# Designing a minibinder against a Vampirovibrio arsenate reductase family protein

A cysteine in a loop, just ahead of a helix and close to several lysines, was the most distinctive residue of the site. The target was an arsenate reductase family protein from Vampirovibrio, possibly a single domain of it, and the binder was a 68-residue helical minibinder. All structures and binding outcomes were computed, and none was measured.

Target sequence: MTLRFYGKKNCVTCQKAKAFLESQNVAFEELPIETQPPTAEILARLVDEANVKASLNSRSAIYKAKNLGQNLPDKSTALQLMLTDPNLIKRPVIMNDQGALYQGFDEASLKAFLRQS

Starting binder: NLELRMAEARLRTLFSTGEAVQERLDEIEYEGVTEENKEENAILQIMMAELQRRIKETIKVINRLKAQ

A model of the two together, with the target as the first chain:
């Protein structure tokens, strides 16, 4: 099993997630999210219409510049913004070889995700 | 183990500092590099490279201490 790992070199959450995957002897292919982002189809499956905020990187410059914390976009708008500026995508995005998706990092939830893979 | 706890605390500080530096680098990237911010951008790039080096070294120390 080899996970697809969409991340950014200097992202702390990404560094924590990678360290955990390595500790579990899980192989992954790292893709730079800015130049090789998840496809529109993957993002559409990833973003929950009922909770778009959970997939947004609130620390990103675009999130702040567009005041998205006070002006949350709907899913369609969020996807368009993510495709225009991948830094808006909450990192990391992890996909297993069956197409199941995981986002962010929490040790317990990522461990559970790995068991399902 | 005091040595392991100190290394873990150091790693937490390095991560926190790295997040702050990366956040400013992301802002400059979004605005674009200008005459006003180009020196700051260069300094932050150097700082980030050093932080990443220290993070990698600290992780190696932690892993070695956990293996004892």
């Amino acid at each position: 099993m080899t996970l697809r790992f969409y991340g950014k070199k200097n992202c702390v959450t990404c560094q924590k997630a990678k360290a955990f995957l390595e500790s579990q002897n899980v192989a992954f292919e790292e893709l730079p999210i800015e130049t090789q982002p998840p496809t529109a189809e993957i993002l559409a499956r990833l973003v929950d219409e009922a909770n778009v905020k959970a997939s947004l990187n609130s620390r990103s410059a675009i999130y702040k510049a567009k005041n998205l914390g006070q002006n949350l976009p709907d899913k369609s708008t969020a996807l368009q913004l993510m495709l225009t500026d991948p830094n808006l995508i909450k990192r990391p995005v992890i996909m297993n070889d069956q197409g199941a998706l995981y986002q962010g990092f929490d040790e317990a939830s990522l461990k559970a995700f790995l068991r399902q893979s | 183990n005091l040595e392991l706890r100190m290394a873990e605390a150091r790693l937490r500080t390095l991560f926190s500092t790295g997040e702050a530096v990366q956040e400013r680098l992301d802002e400059i990237e979004y605005e674009g590099v200008t005459e006003e911010n180009k020196e700051e951008n260069a300094i932050l790039q150097i700082m980030m490279a050093e932080l990443q080096r220290r993070i990698k070294e600290t992780i190696k120390v932690i892993n070695r201490l956990k293996a004892q």

Each trial altered the running best and was compared with it. The starting binder, which could not be placed on the target with confidence, was the first running best.

## Trial 1: E23K

E23K was predicted to come out level with the running best. The change reversed a charge on the binder's first helix. Neither version had a reliable placement, so no contacts could be compared, and the glutamate stayed.

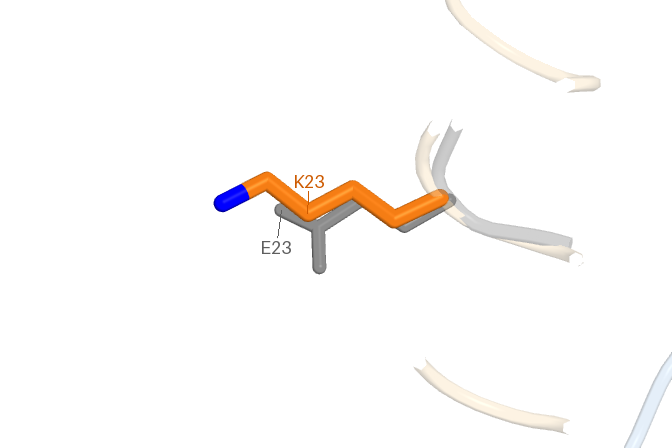
Binder change E23K, with the old binder laid onto the new pose, the old side chain in gray and the new in orange; target residues, blue in the close-ups, are too distant to be drawn here. Dashes in these pictures mark polar contacts in a single prediction; a bond that most other predictions lack is treated as absent in the text.

## Trial 2: E29L

Variant E29L behaved in the calculations as a binder equivalent to the running best. Replacing this first-helix acid with a hydrophobic side chain left the binding position uncertain, and the change was not kept.

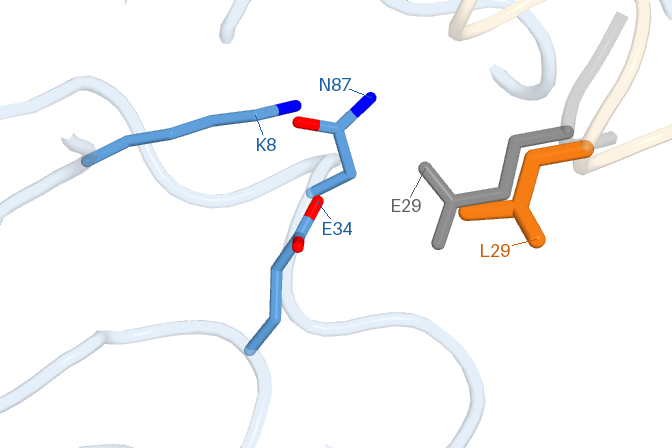
Binder change E29L, with target K8, E34 and N87.

## Trial 3: D26G and E29Q

The joint effect of D26G and E29Q on predicted binding was a reduction. The pair removed two negative charges from the first helix and introduced glycine, which tends to destabilize helices. With no trustworthy placement, the loss could not be traced to a contact or to either change, and both were dropped.

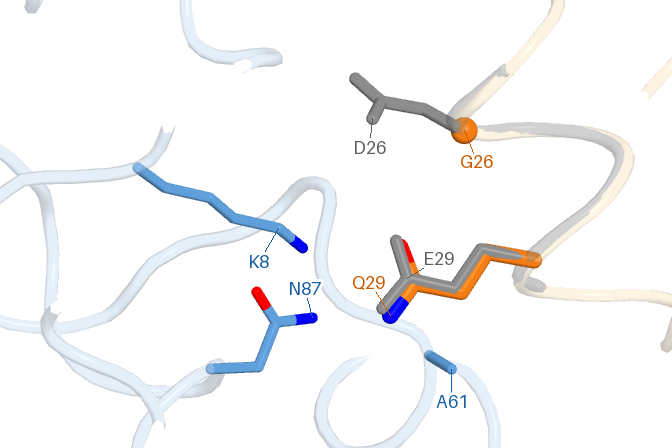
Binder changes D26G and E29Q, with the old binder laid onto the new pose, and target K8, A61 and N87.

## Trial 4: F15K

The F15K variant was modelled as a worse binder than the running best. It exchanged an aromatic ring on the first helix for a flexible, positively charged side chain. The complex remained too uncertain to show why this fared poorly, and the phenylalanine stayed.

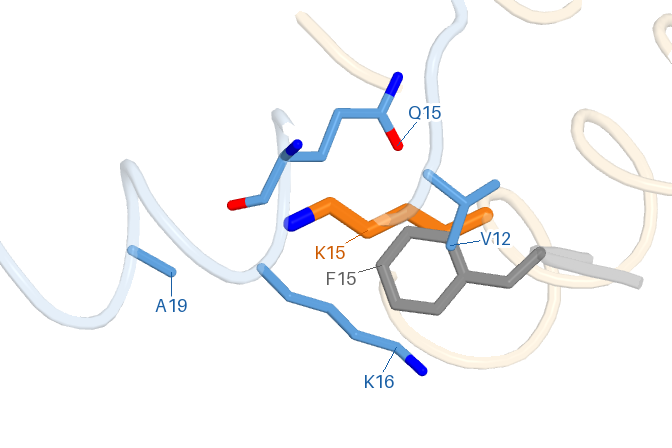
Binder change F15K, with target V12, Q15, K16 and A19.

## Trial 5: E29Y

With E29Y introduced, binding to the target was predicted to weaken. Leucine had been neutral at this position, so losing the charge was probably not the whole explanation. The bulkier ring may have mattered, but there were no dependable contacts to check, and the change was discarded.

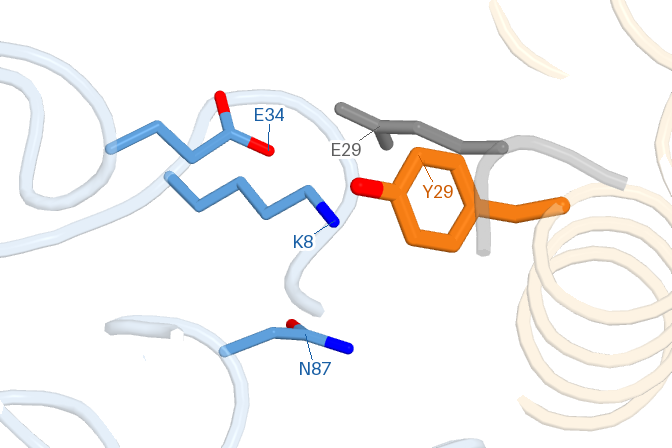
Binder change E29Y, with target K8, E34 and N87.

## Trial 6: Q52L

Q52L was predicted to come out far ahead of the running best, and the binder now had a confident placement. The new leucine, on the second helix, rested against target V12 and Q15, and its backbone formed a hydrogen bond with Q15.

Those target residues lie at the start of the helix that follows the cysteine, C11. Leucine probably covered the valine and the nonpolar part of Q15 more favorably than polar glutamine could. Q52L was carried forward.

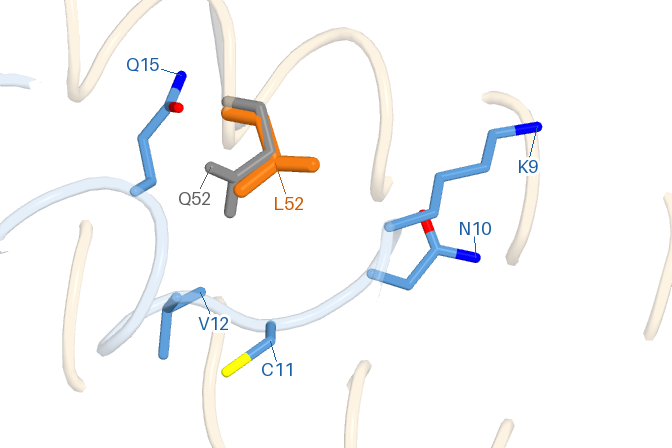
Binder change Q52L, with the old binder laid onto the new pose, and target K9, N10, C11, V12 and Q15.

## Trial 7: D26E

Variant D26E behaved as an improved binder in the calculations. The aspartate had formed salt bridges from the first helix to target loop residues K8 and R91, and the longer glutamate kept the same partners. Elsewhere, binder E23 stopped touching target K64, and binder L25 left target N10.

An acid suited this basic patch, but the contacts did not explain the gain. D26E joined the running best.

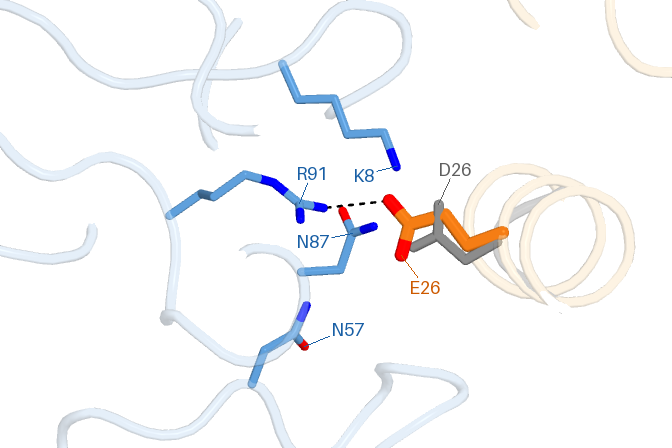
Binder change D26E, with target K8, N57, N87 and R91.

## Trial 8: Y30E

The computed effect of Y30E on binding was a reduction. The tyrosine, on the first helix, had lain across target A61, I62 and A65, a nonpolar helical surface. Glutamate touched only A61 and brought its negative charge near target D85.

Binder L25 regained target N10 and binder K56 formed a salt bridge with target E22, but these did not compensate. Lost hydrophobic coverage and charge repulsion were both plausible causes, and the tyrosine stayed.

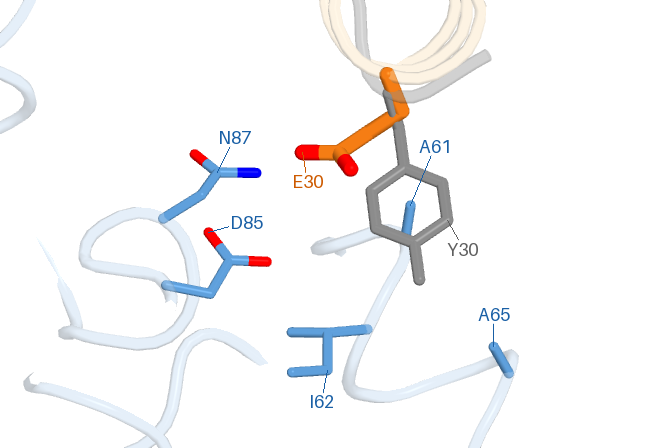
Binder change Y30E, with target A61, I62, A65, D85 and N87.

## Trial 9: F15N and I59V

The variant combining F15N and I59V was predicted to be a better binder than the running best. Binder F15 had leaned on target V12 and K16, whereas asparagine formed a hydrogen bond with K16. On the second helix, the smaller valine kept the isoleucine's contacts with target K16 and A19.

Binder E19 now touched target V12, and binder K56 met target Q15 and formed a salt bridge with target E22. Binder E26 lost its bridge to target K8. Smaller side chains may have let the binder settle differently against this target helix, though neither change could be credited alone. Both were carried forward.

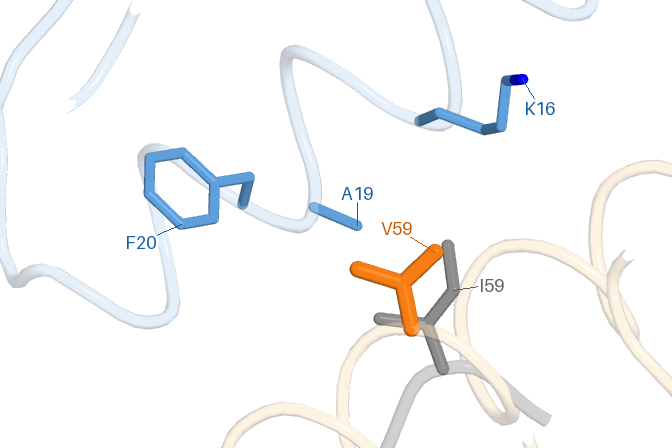
Binder change I59V, with target K16, A19 and F20.

## Trial 10: E26D

With E26D introduced, binding was expected to stay about the same. The glutamate had been paired with target R91, and the restored aspartate paired with target K8 instead. One salt bridge apparently stood in for the other, suggesting that glutamate's earlier advantage depended on the surrounding design. The running best kept E26.

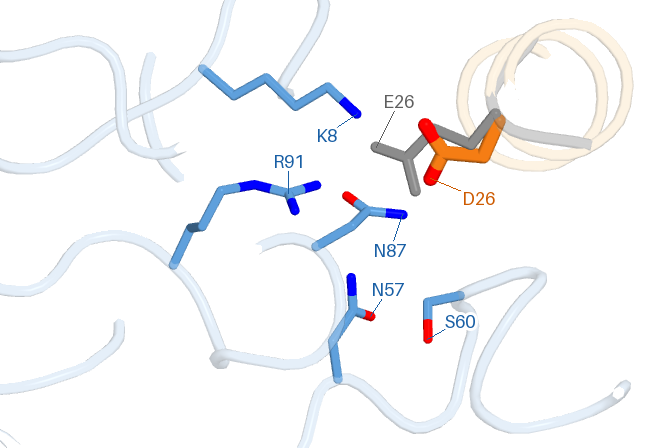
Binder change E26D, with target K8, N57, S60, N87 and R91.

## Trial 11: N15E

N15E was predicted to come out level with the running best. Glutamate replaced the asparagine's hydrogen bond to target K16 with a salt bridge and lay against both K16 and target V12, while binder N63 lost touch with target F20. Exposed salt bridges often add little because water competes for both charges, which may have applied here. The asparagine stayed.

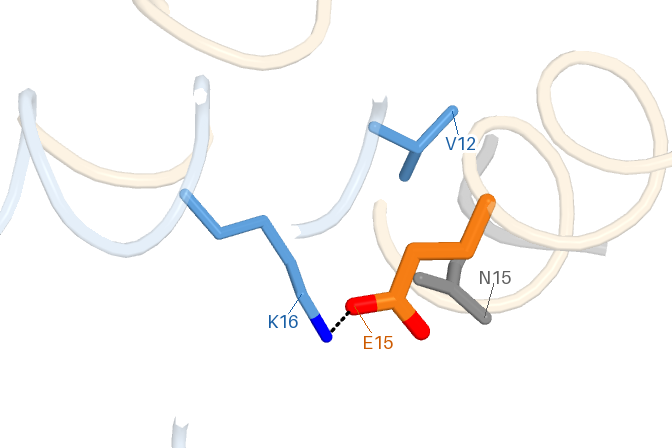
Binder change N15E, with target V12 and K16.

## Trial 12: E19W and L52E

The variant with E19W and L52E behaved as a severely compromised binder in the calculations. On the first helix, tryptophan kept the glutamate's contact with target V12 and also reached target R59. At binder position 52, glutamate still touched target Q15 but lost V12 and the backbone hydrogen bond to Q15, bonding instead to the backbone of target N10 and C11.

Binder Q22 gained contact with target N10, and binder K56 came away from target Q15. Putting a charge where leucine had covered V12 was a likely cost, but the bulky tryptophan could also have contributed. Neither change was kept.

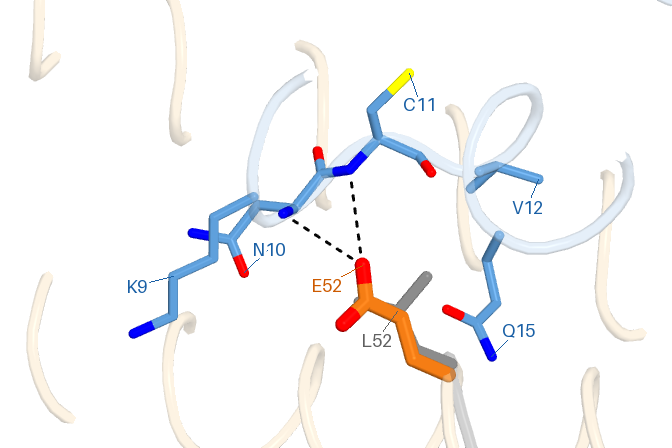
Binder change L52E, with target K9, N10, C11, V12 and Q15.

## Trial 13: L52R

The effect of L52R on predicted binding was a reduction. Arginine gave up the leucine's contact with target V12 and its backbone hydrogen bond to Q15. It lay along target K9 and Q15 and formed a hydrogen bond with N10, leaving its positive charge near that of K9.

Binder Y30, K56 and V59 lost contact with target I62, Q15 and K16, respectively, while binder Q22 picked up target N10 and binder I55 picked up K16. Designs with glutamine, glutamate or arginine at position 52 had all trailed their leucine counterparts, suggesting a need for hydrophobic contact with V12. The leucine stayed.

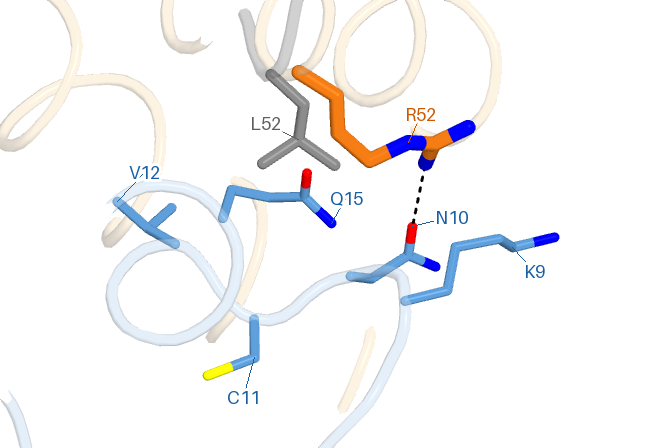
Binder change L52R, with target K9, N10, C11, V12 and Q15.

## Trial 14: E26D and N63Y

The variant with E26D and N63Y was modelled to be about as good a binder as the running best. Aspartate again paired with target K8 in place of R91. Late in the second helix, tyrosine kept the asparagine's contacts with target F20 and S23 and extended to touch and hydrogen-bond with target E107. Binder L11 also met target K16.

Since E26D alone had been neutral, the tyrosine's extra contacts probably added little. Neither change was adopted.

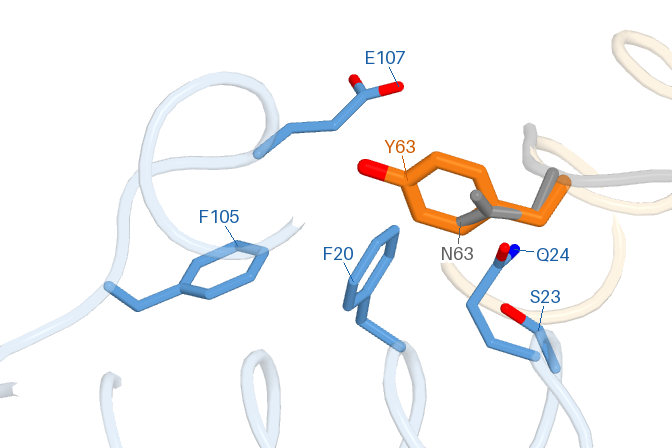
Binder change N63Y, with target F20, S23, Q24, F105 and E107.

## Trial 15: V59I and N63E

With V59I and N63E introduced together, binding was predicted to stay about the same. Isoleucine touched target K16 and A19, as valine had. Glutamate retained target F20 and S23 despite sitting near the similarly charged target E107, and binder K56 lost contact with target Q15.

Both positions appeared tolerant, although opposing effects could have cancelled. The running best was unchanged.

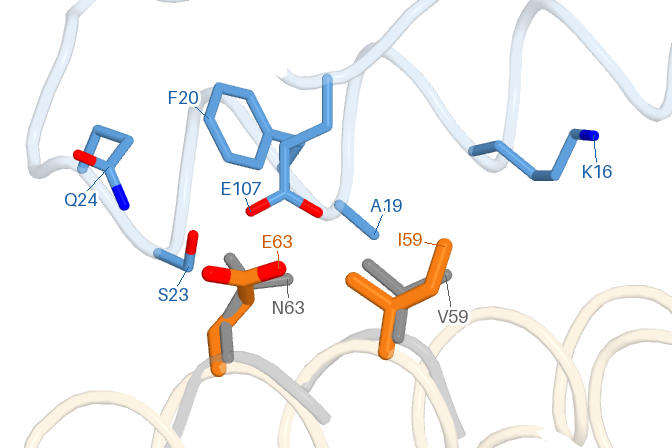
Binder changes V59I and N63E, with target K16, A19, F20, S23, Q24 and E107.

## Trial 16: Q22P

Q22P was predicted to come out far behind the running best. The glutamine had sat against target C11 and formed a hydrogen bond with the backbone of target V12, whereas proline only grazed target N10. Binder N15 and L52 also lost their hydrogen bonds to target K16 and Q15, and binder E19 left V12.

Proline lacks both glutamine's side-chain amide and the backbone NH that a helix needs. It probably removed a useful contact and distorted the first helix, and these costs could not be separated. The glutamine stayed.

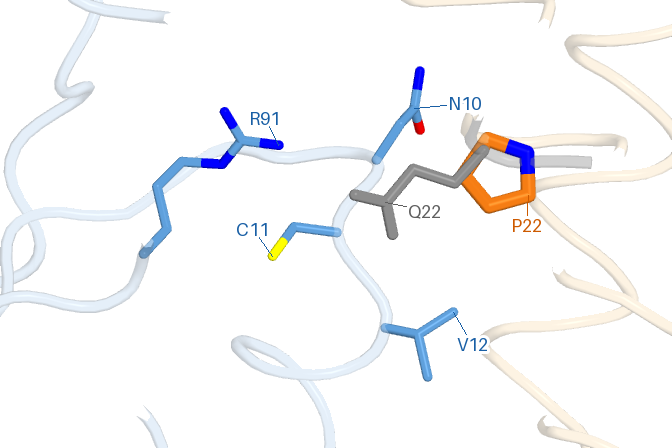
Binder change Q22P, with target N10, C11, V12 and R91.

## Trial 17: K56N

Variant K56N behaved in the calculations as a binder equivalent to the running best. The lysine, on the second helix, had touched target Q15 and formed a salt bridge with target E22. Asparagine lost the bridge but stayed against Q15 and hydrogen-bonded to it.

Binder I55 and K60 gained contacts with target K16 and E22, respectively, while binder Y30 left target I62 and binder L52 lost its backbone bond to Q15. These exchanges seemed to balance, and the change was not kept.

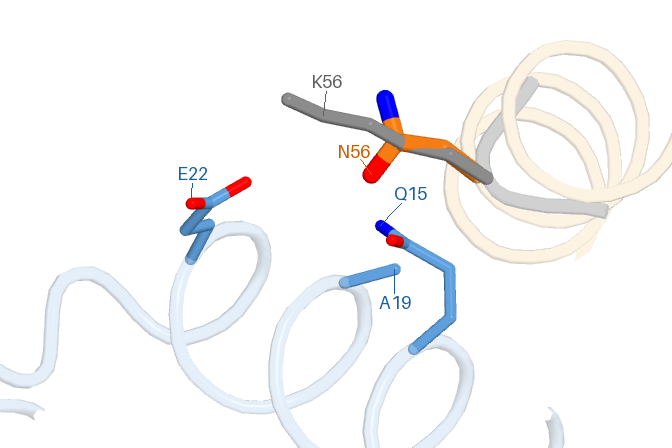
Binder change K56N, with target Q15, A19 and E22.

## The final design

The best design overall came from trial 9 and carried F15N, D26E, Q52L and I59V. It had a confidently modelled interface and was predicted to bind far better than the starting binder.

Final binder: NLELRMAEARLRTLNSTGEAVQERLEEIEYEGVTEENKEENAILQIMMAELLRRIKETVKVINRLKAQ

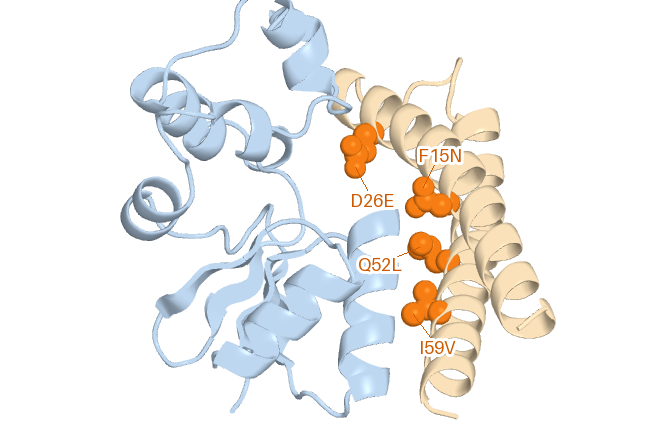
The whole final complex, with the target in pale blue, the binder in pale orange and the side chains that differ from the start as orange spheres.

## What the target wanted from a binder

The predictions most clearly favored leucine at binder position 52, against target V12 and Q15. They also supported glutamine at 22, beside target C11 and the V12 backbone, and tyrosine at 30, over target A61, I62 and A65, although each was compared with only one alternative.

Acids on the first helix complemented the target's basic residues. Either acid at binder position 26 reached target K8 or R91, with glutamate ahead in one setting and level in another. In the final model, binder E23 paired with target R59 and K64, E27 with K64, and E29 with K8, despite lying near target E34.

The predictions allowed more freedom along the target helix after the cysteine. Asparagine or glutamate at binder position 15 suited target K16, and valine or isoleucine at 59 covered K16 and A19. Position 56 accepted lysine or asparagine, and 63 appeared to accept asparagine, tyrosine or glutamate.

The predictions favored avoiding polar or charged side chains at binder position 52, an acid at 30 near target D85, and proline at 22. They also disfavored lysine at 15, tyrosine at 29 and the D26G and E29Q pair, though only in binders whose placement was uncertain.